# Mutating a minibinder against a bacterial SRPBCC domain protein

The target is a bacterial ligand-binding SRPBCC domain-containing protein.

Target sequence: MKLFISTTIPSHYKKIMEGFDLKLFKALKPPLMSLDVERFDGCNVGDEVHLKVGFGPFRTKWISLITENQENDQETYFVDEGKLLPFPLKSWRHIHRVVKTDDKGSEIQDDIEYSTGLRALDVLMYPVLYLQFAARKPVYKKFFS

Starting minibinder: YSEEMKELARRYEEYMSLVMELFQLIAEGASPKAIVKALEKILDIVKEVFPDGNDEQEKEVIKELEKLIEKVKKASQ

In silico complex, binder last:
């Protein structure tokens, strides 16, 4: 299942990507979830991010591996893929992309592909993920304006 | 939280509550009619979350929910 959320930011795309650090990641915490960062290596290929995520008394691990990191004169991006995912997720691929739109403007893109292995669960999960990533938009605007 | 963040959090909580209700009904072995009713509530909220319905993925999600409701209705016949 694919999810795509974009945010327009009045800042240079390379400068925006420099701000993708632990401080930003903590600021992007979804409003109704617990999220503890246990390990954050960075955004280079081979880096890992280890999270403890939870709802109420239930906590589980999420481990992402950075599999791609690229930059050119139009965009910069890195990809995280699920190494260990909470039930019912079976696969996770998240492209963190910042695209140049003009000399002073950019677009942050959360480009996600996920699967639970059951189409009905994929569909029920989509609005959850949509709202979580839509909640990033005001955070990005505050952080990079 | 900003007003935008408060609205998103409220929608998130509302949707999660409906999904939790659905799974509770499934775990209890509720009738197909009860499952359909819960799915219809979910569909109504999803349509409010996507008011424009112009995004192709949003349209697909709504279509898939409608198909799921029809499958459960047919299974109850």
């Amino acid at each position: 299942m694919k999810l795509f959320i974009s945010t327009t930011i009045p800042s240079h795309y390379k400068k925006i990507m420099e701000g993708f650090d632990l401080k930003l990641f903590k600021a992007l915490k979804p409003p109704l979830m617990s999220l503890d960062v246990e390990r954050f290596d960075g955004c280079n290929v081979g880096d890992e991010v280890h999270l403890k995520v939870g709802f109420g008394p239930f906590r589980t691990k999420w481990i992402s591996l950075i599999t791609e990191n690229q930059e050119n004169d139009q965009e910069t991006y890195f990809v995280d893929e699920g190494k260990l995912l909470p039930f019912p997720l079976k696969s996770w691929r998240h492209i963190h992309r910042v695209v140049k739109t003009d000399d002073k403007g950019s677009e942050i893109q959360d480009d996600i592909e996920y699967s639970t292995g059951l189409r009905a669960l994929d569909v029920l999960m989509y609005p959850v993920l949509y709202l979580q990533f839509a909640a990033r938009k005001p955070v990005y605007k505050k952080f990079f304006s | 939280y900003s007003e935008e963040m408060k609205e998103l959090a409220r929608r998130y909580e509302e949707y999660m509550s409906l999904v939790m209700e659905l799974f509770q009904l499934i775990a209890e072995g509720a009738s197909p009619k009860a499952i359909v009713k819960a799915l219809e509530k979910i569909l109504d909220i999803v349509k409010e979350v996507f008011p424009d319905g112009n995004d192709e993925q949003e349209k697909e999600v709504i279509k898939e929910l409608e198909k799921l409701i029809e499958k459960v209705k047919k299974a109850s016949q």

All structures and outcomes here are computed predictions, untested by experiment.

## 1. p.Tyr12Gln/p.Leu68Met

The binder mutations p.Tyr12Gln/p.Leu68Met are predicted to strengthen binding. In helix 1, Gln12 keeps tyrosine's contacts with target Leu32 and Leu131, gives up its other packing, and hydrogen-bonds to the target's Val128 backbone instead of Gln132. In helix 3, flexible Met68 reaches target Val123 as well as Ala120, while binder Phe23 picks up target Leu124. These mixed changes do not reveal which mutation helps. Both enter the baseline, the best design so far.

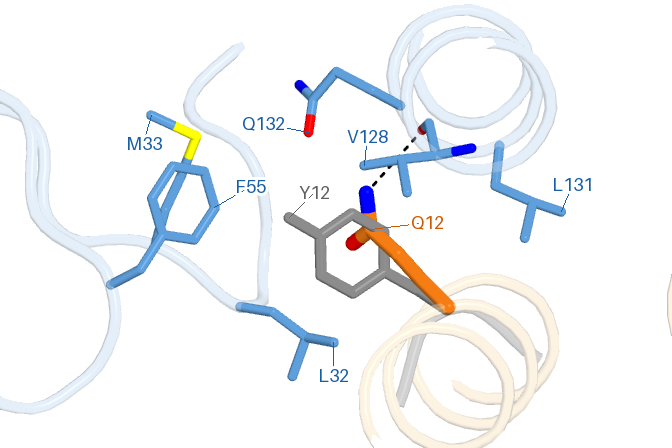
Binder p.Tyr12Gln, with the old side chain in gray, the new in orange, and target residues including Leu32, Val128 and Gln132 in blue. Throughout, dashed lines are the polar contacts of just the one model drawn; the text counts only contacts that most of the models share.

## 2. p.Ile42Glu/p.Phe50Ile

The calculation strongly disfavors p.Ile42Glu/p.Phe50Ile, so the baseline stands. Binder Ile42, in helix 2, rests against target Leu124, which glutamate hardly reaches. At loop position 50, isoleucine keeps target Tyr130 but loses Tyr126. Binder Tyr15 also stops packing against target Leu124, and binder Gln57 loses a hydrogen bond to the target's Lys2 backbone. Placing a charge beside leucine and removing an aromatic ring may both be costly.

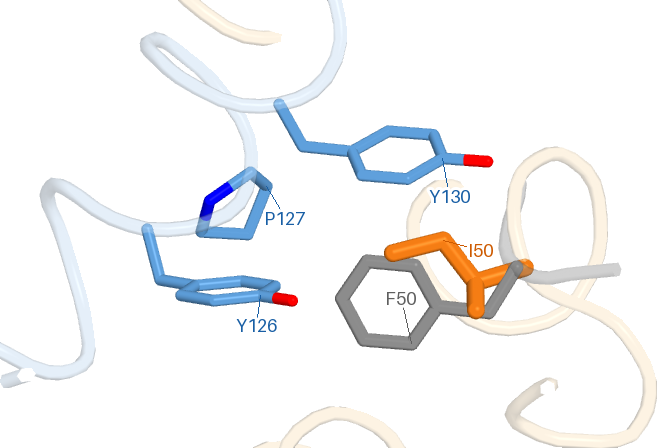
Binder p.Phe50Ile beside target Tyr126, Pro127 and Tyr130.

## 3. p.Ser2Met/p.Glu4Met/p.Leu8Met

The candidate p.Ser2Met/p.Glu4Met/p.Leu8Met underperforms in silico and is dropped. Met2, in the binder's opening loop, finds no lasting partner. In helix 1, Met4 meets target Pro138 and Met8 meets target Ala134 and Ala135, just as their predecessors do. The contacts leave the decline unexplained.

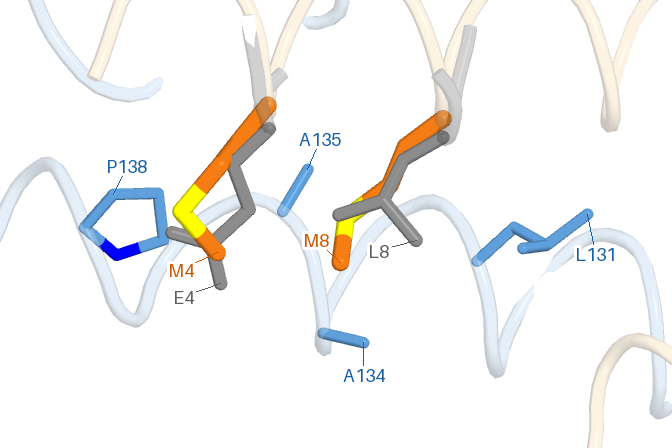
Binder p.Glu4Met/p.Leu8Met with target Ala134, Ala135 and Pro138.

## 4. p.Leu8Ile/p.Ala9Ile/p.Val49Ile

Together, p.Leu8Ile/p.Ala9Ile/p.Val49Ile are expected to enhance affinity. In helix 1, Ile8 adds target Leu131 to the existing contacts with Ala134 and Ala135, and Ile9 offers target Pro31 a larger side chain. In helix 2, Ile49 spans target Tyr130 and Leu131, where valine reaches only the latter.

Binder Met5 also gains target Ala135, although binder Gln12 loses its hydrogen bond to target Val128. Fuller hydrophobic packing plausibly explains the gain, but no single mutation can take the credit. All three join the baseline.

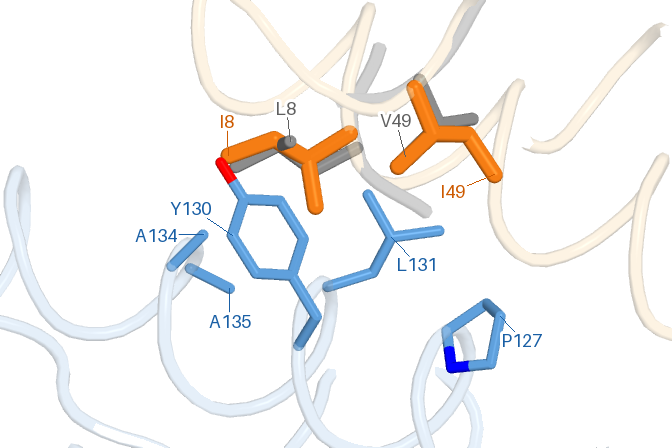
Binder p.Leu8Ile/p.Val49Ile near target Tyr130, Leu131, Ala134 and Ala135.

## 5. p.Gln12Phe/p.Glu58Gln

Predicted binding is essentially unchanged by p.Gln12Phe/p.Glu58Gln. The ring of binder Phe12 adds target Val128 and Gln132 to Leu32 and Leu131. In helix 3, Gln58 settles against target Tyr126, which glutamate only grazes. Extra contacts evidently need not make a better design, and neither mutation is kept.

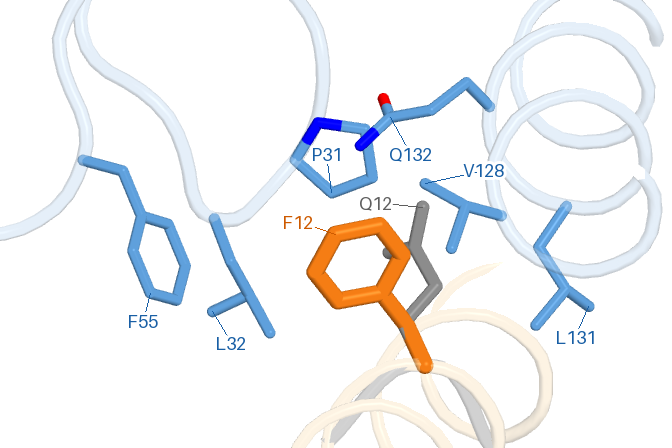
Binder p.Gln12Phe among target Leu32, Val128, Leu131 and Gln132.

## 6. p.Pro51Phe/p.Gln57Leu/p.Glu60Gln

The combination p.Pro51Phe/p.Gln57Leu/p.Glu60Gln is predicted to destabilize the complex severely and is discarded. Phe51, in a binder loop, reaches target Pro127. In helix 3, Leu57 retains target Tyr126, while neutral Gln60 trades the salt bridge with target Arg119 for contact with Val123.

The whole binder shifts: its Glu13 and Met16 find new partners, but its Met5 and Ile8 leave target Ala135, and Ile8 also leaves target Ala134. Losing either the charge pair or proline's rigidity could be responsible.

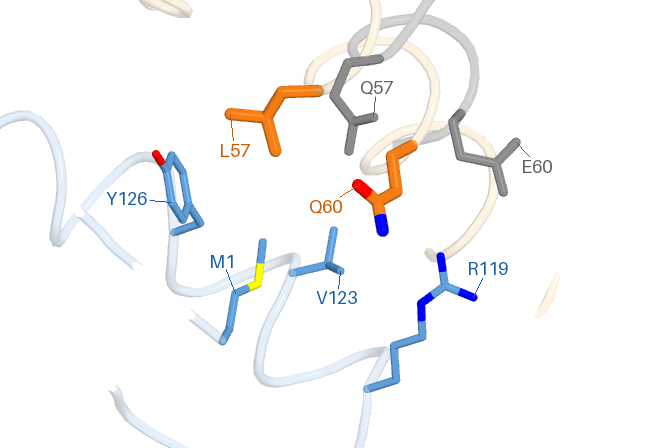
Binder p.Gln57Leu/p.Glu60Gln near target Arg119, Val123 and Tyr126, with the old binder overlaid on the new pose.

## 7. p.Arg11Asn/p.Met68Phe

The calculation is indifferent to p.Arg11Asn/p.Met68Phe, and the baseline stays. In helix 1, Asn11 touches target Leu131 as arginine does. Binder Phe68 loses methionine's hold on target Ala120 and Val123 without forming a stable replacement. This suggests that packing from position 68 is dispensable, unless Asn11 offsets its loss.

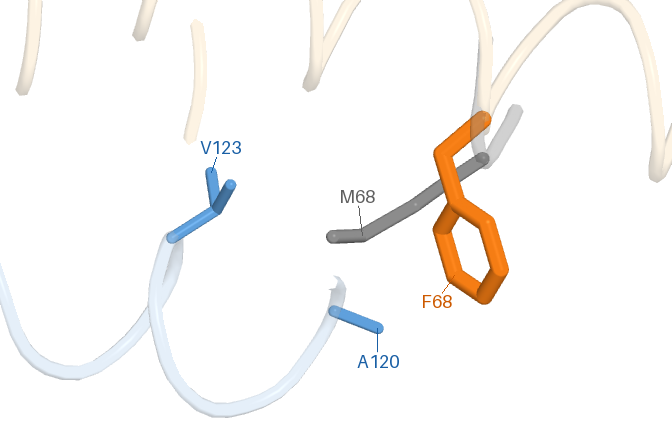
Binder p.Met68Phe with target Ala120 and Val123.

## 8. p.Arg11Asn/p.Gln12Tyr

With p.Arg11Asn/p.Gln12Tyr, the candidate performs about as well as the baseline in silico and is not adopted. Binder Asn11 again meets target Leu131, and the restored Tyr12 touches target Leu32 and Leu131, as glutamine does. Returning to the starting residue has no apparent cost here, which cautions against crediting Gln12 alone for the first candidate's gain.

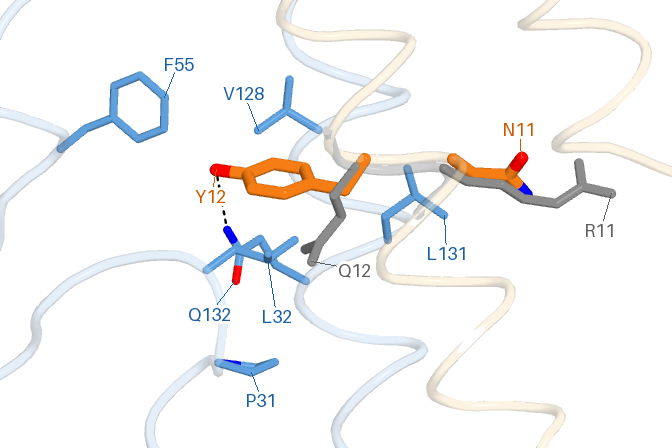
Binder p.Arg11Asn/p.Gln12Tyr near target Leu32, Val128 and Leu131.

## 9. p.Glu13Val/p.Gln57Trp/p.Val61Trp

Introducing p.Glu13Val/p.Gln57Trp/p.Val61Trp is expected to reduce affinity sharply. In helix 3, Trp57 leaves target Tyr126 for Lys2 and Phe4. Binder Trp61 keeps target Tyr126, spreads over Met1, Val123 and Pro127, and hydrogen-bonds to the Val123 backbone.

However, Val13 in helix 1 only brushes target Leu32, binder Gln12 loses that residue, and binder Glu60 loses its salt bridge to target Arg119. The bulky rings may gain their contacts at the expense of more useful ones. The baseline is retained.

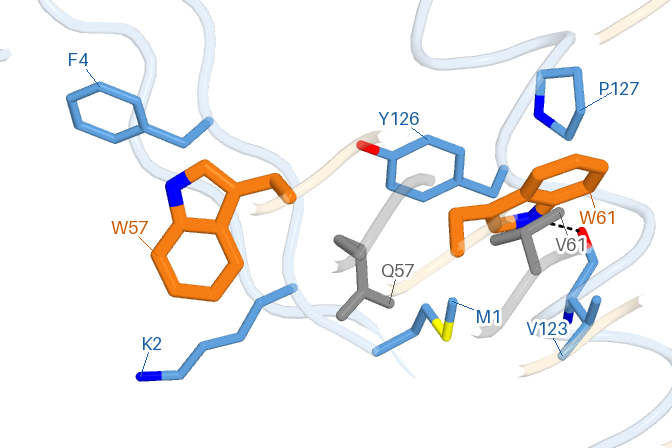
Binder p.Gln57Trp/p.Val61Trp with target Lys2, Phe4, Val123 and Tyr126.

## 10. p.Ile9Tyr/p.Tyr15Ile

The pair p.Ile9Tyr/p.Tyr15Ile is predicted to weaken binding and is set aside. In helix 1, Ile15 still lies against target Pro127 and Val128 but has no hydroxyl to bond with the target's Leu124 backbone. Binder Tyr9 keeps target Pro31 and gains Ala135, while binder Met5, Ile8 and Arg11 lose target Ala135, Ala134 and Leu131, respectively. Despite new hydrogen bonds from binder Gln12, the missing hydroxyl or crowding by Tyr9 may tip the balance.

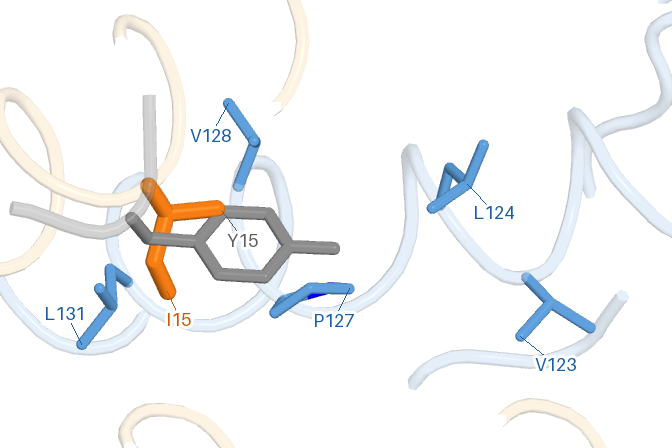
Binder p.Tyr15Ile beside target Leu124, Pro127 and Val128.

## 11. p.Pro32Gly/p.Ala38Val

Computed stability stays about level with p.Pro32Gly/p.Ala38Val. Both positions lie in binder helix 2, and neither engages the target consistently before or after mutation, which probably explains the result. Binder Leu22 gains target Leu124 without evident benefit, and the baseline is unchanged.

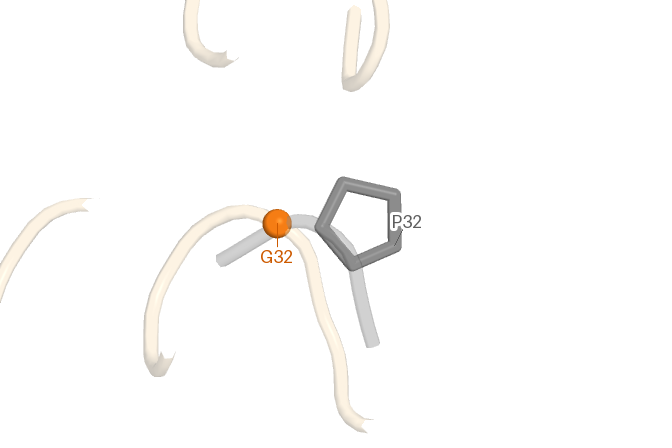
Binder p.Pro32Gly, with no target residue near enough to show.

## 12. p.Ile8Val/p.Glu64Asn

The mutations p.Ile8Val/p.Glu64Asn are disfavored by the calculation and are not carried forward. Binder Val8, a carbon shorter than isoleucine, keeps target Leu131 and Ala135 but loses Ala134. In helix 3, Asn64 retains target Val123 while giving up both packing and a salt bridge with target Arg119. Either loss could matter, and this candidate cannot separate them.

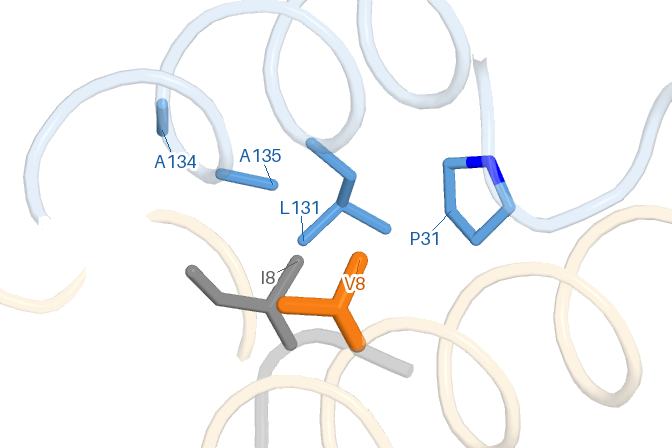
Binder p.Ile8Val near target Leu131, Ala134 and Ala135.

## 13. p.Gln57Thr/p.Glu58Asn/p.Glu64Ala

Little change in affinity is expected from p.Gln57Thr/p.Glu58Asn/p.Glu64Ala, so the baseline holds. Binder Thr57 keeps target Tyr126 and adds Met1, while binder Asn58 packs against that tyrosine and hydrogen-bonds to it. Binder Ala64 retains target Val123 but cannot pair with Arg119. Either the salt bridge from position 64 contributes little, or the new contacts compensate for it.

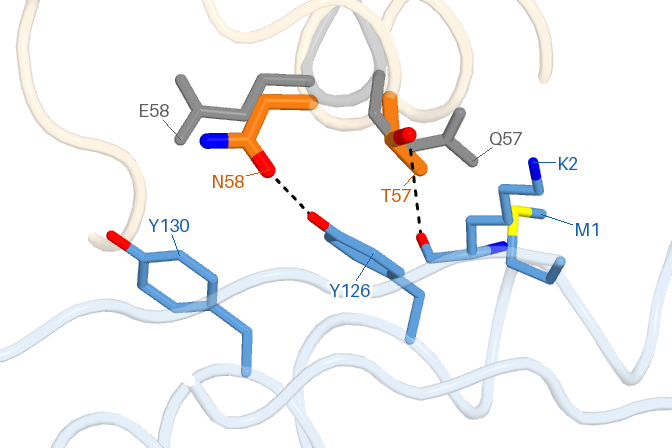
Binder p.Gln57Thr/p.Glu58Asn with target Met1, Tyr126 and Tyr130.

## 14. p.Ile42Thr/p.Val46Trp

In silico, p.Ile42Thr/p.Val46Trp underperforms by a wide margin and is rejected. In helix 2, the smaller, polar Thr42 loses target Leu124, while Trp46 extends beyond target Pro127 to Val123. Binder Leu65 loses target Val123, and the salt bridge from binder Glu60 to target Arg119 disappears. Tryptophan may be crowding helix 3, and threonine may be a poor partner for a hydrophobic patch.

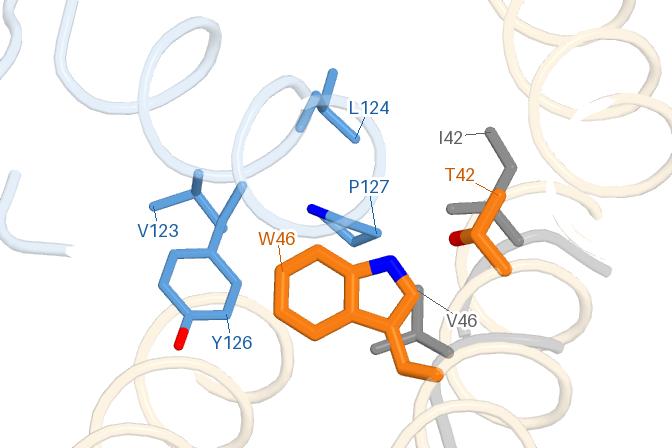
Binder p.Ile42Thr/p.Val46Trp beside target Val123, Leu124 and Pro127.

## 15. p.Leu65Ile/p.Met68Trp

The calculation neither favors nor disfavors p.Leu65Ile/p.Met68Trp. In helix 3, Ile65 only skims target Val123, where leucine packs, while Trp68 adds target Leu124 to Ala120 and Val123. The loss and gain may cancel, or both may be minor. Neither mutation enters the baseline.

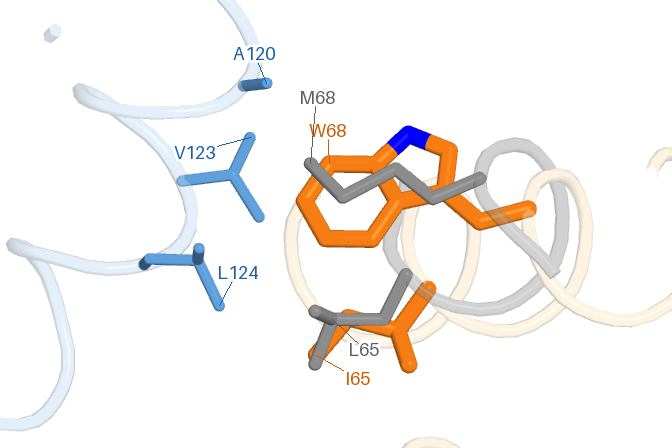
Binder p.Leu65Ile/p.Met68Trp with target Ala120, Val123 and Leu124.

## 16. p.Gln12Ser/p.Tyr15Asp

Weaker binding is predicted for p.Gln12Ser/p.Tyr15Asp, leaving the baseline in place. Binder Ser12 keeps target Leu32 and hydrogen-bonds to Gln132 but loses Leu131. Binder Asp15 retains target Val128, losing Pro127 and the hydrogen bond to the Leu124 backbone. Binder Ile8 and Glu13 also lose target Ala134 and Leu32, respectively. A short, charged side chain probably suits this nonpolar surface less well than tyrosine, though serine may share the blame.

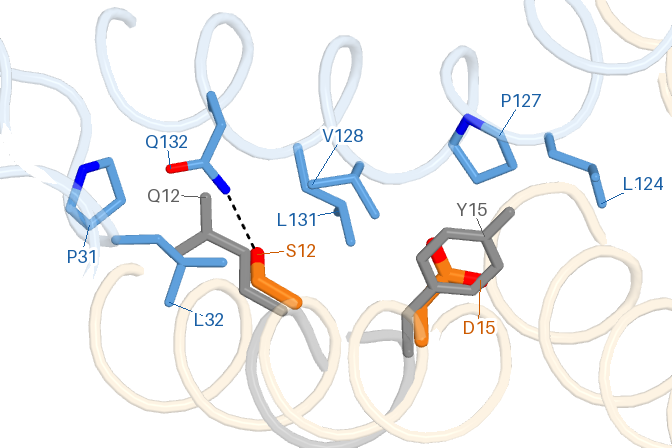
Binder p.Gln12Ser/p.Tyr15Asp among target Leu32, Leu124, Pro127, Val128 and Gln132.

## The resulting design and what the target wants

Candidate 4 is the best overall. It carries p.Leu8Ile/p.Ala9Ile/p.Tyr12Gln/p.Val49Ile/p.Leu68Met, has a confidently modelled interface, and far outperforms the starting design in silico.

Final sequence: YSEEMKEIIRRQEEYMSLVMELFQLIAEGASPKAIVKALEKILDIVKEIFPDGNDEQEKEVIKELEKMIEKVKKASQ

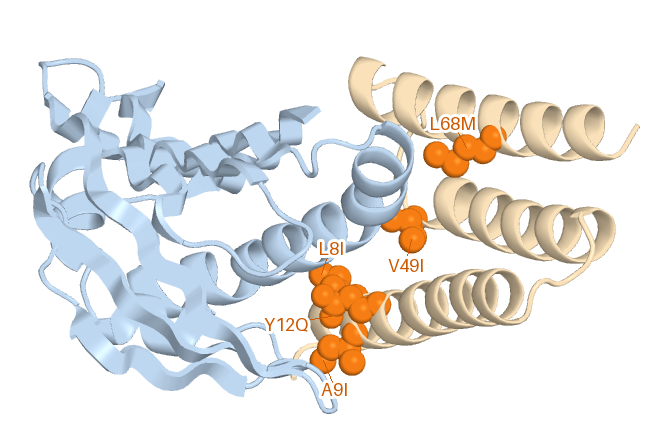
The final complex, with the target in pale blue, the binder in pale orange, and side chains that differ from the start as orange spheres.

The predictions favor hydrophobic coverage of the target's helical surface from Ala120 to Ala135. Medium-sized aliphatic side chains supply much of it: binder Ile8 against target Leu131, Ala134 and Ala135, Ile42 against target Leu124, Val46 against target Pro127, and Ile49 against target Tyr130 and Leu131. Binder Ile9 covers Pro31 in a target loop.

They also favor keeping binder Tyr15, whose hydroxyl can reach the target backbone, aromatic Phe50 against the target's tyrosines, and acidic Glu60 opposite target Arg119. Every candidate that loses this salt bridge, or the contact between binder position 8 and target Ala134, fares worse. Because mutations always come in groups, these individual roles remain inferences.

Binder positions 11, 12, 58 and 68 appear more tolerant. The changes to avoid, by these predictions, are polar residues at binder position 42, removal of the ring at 15 or 50, and tryptophans at 46 or at 57 and 61 together, where new contacts come with the loss of existing ones.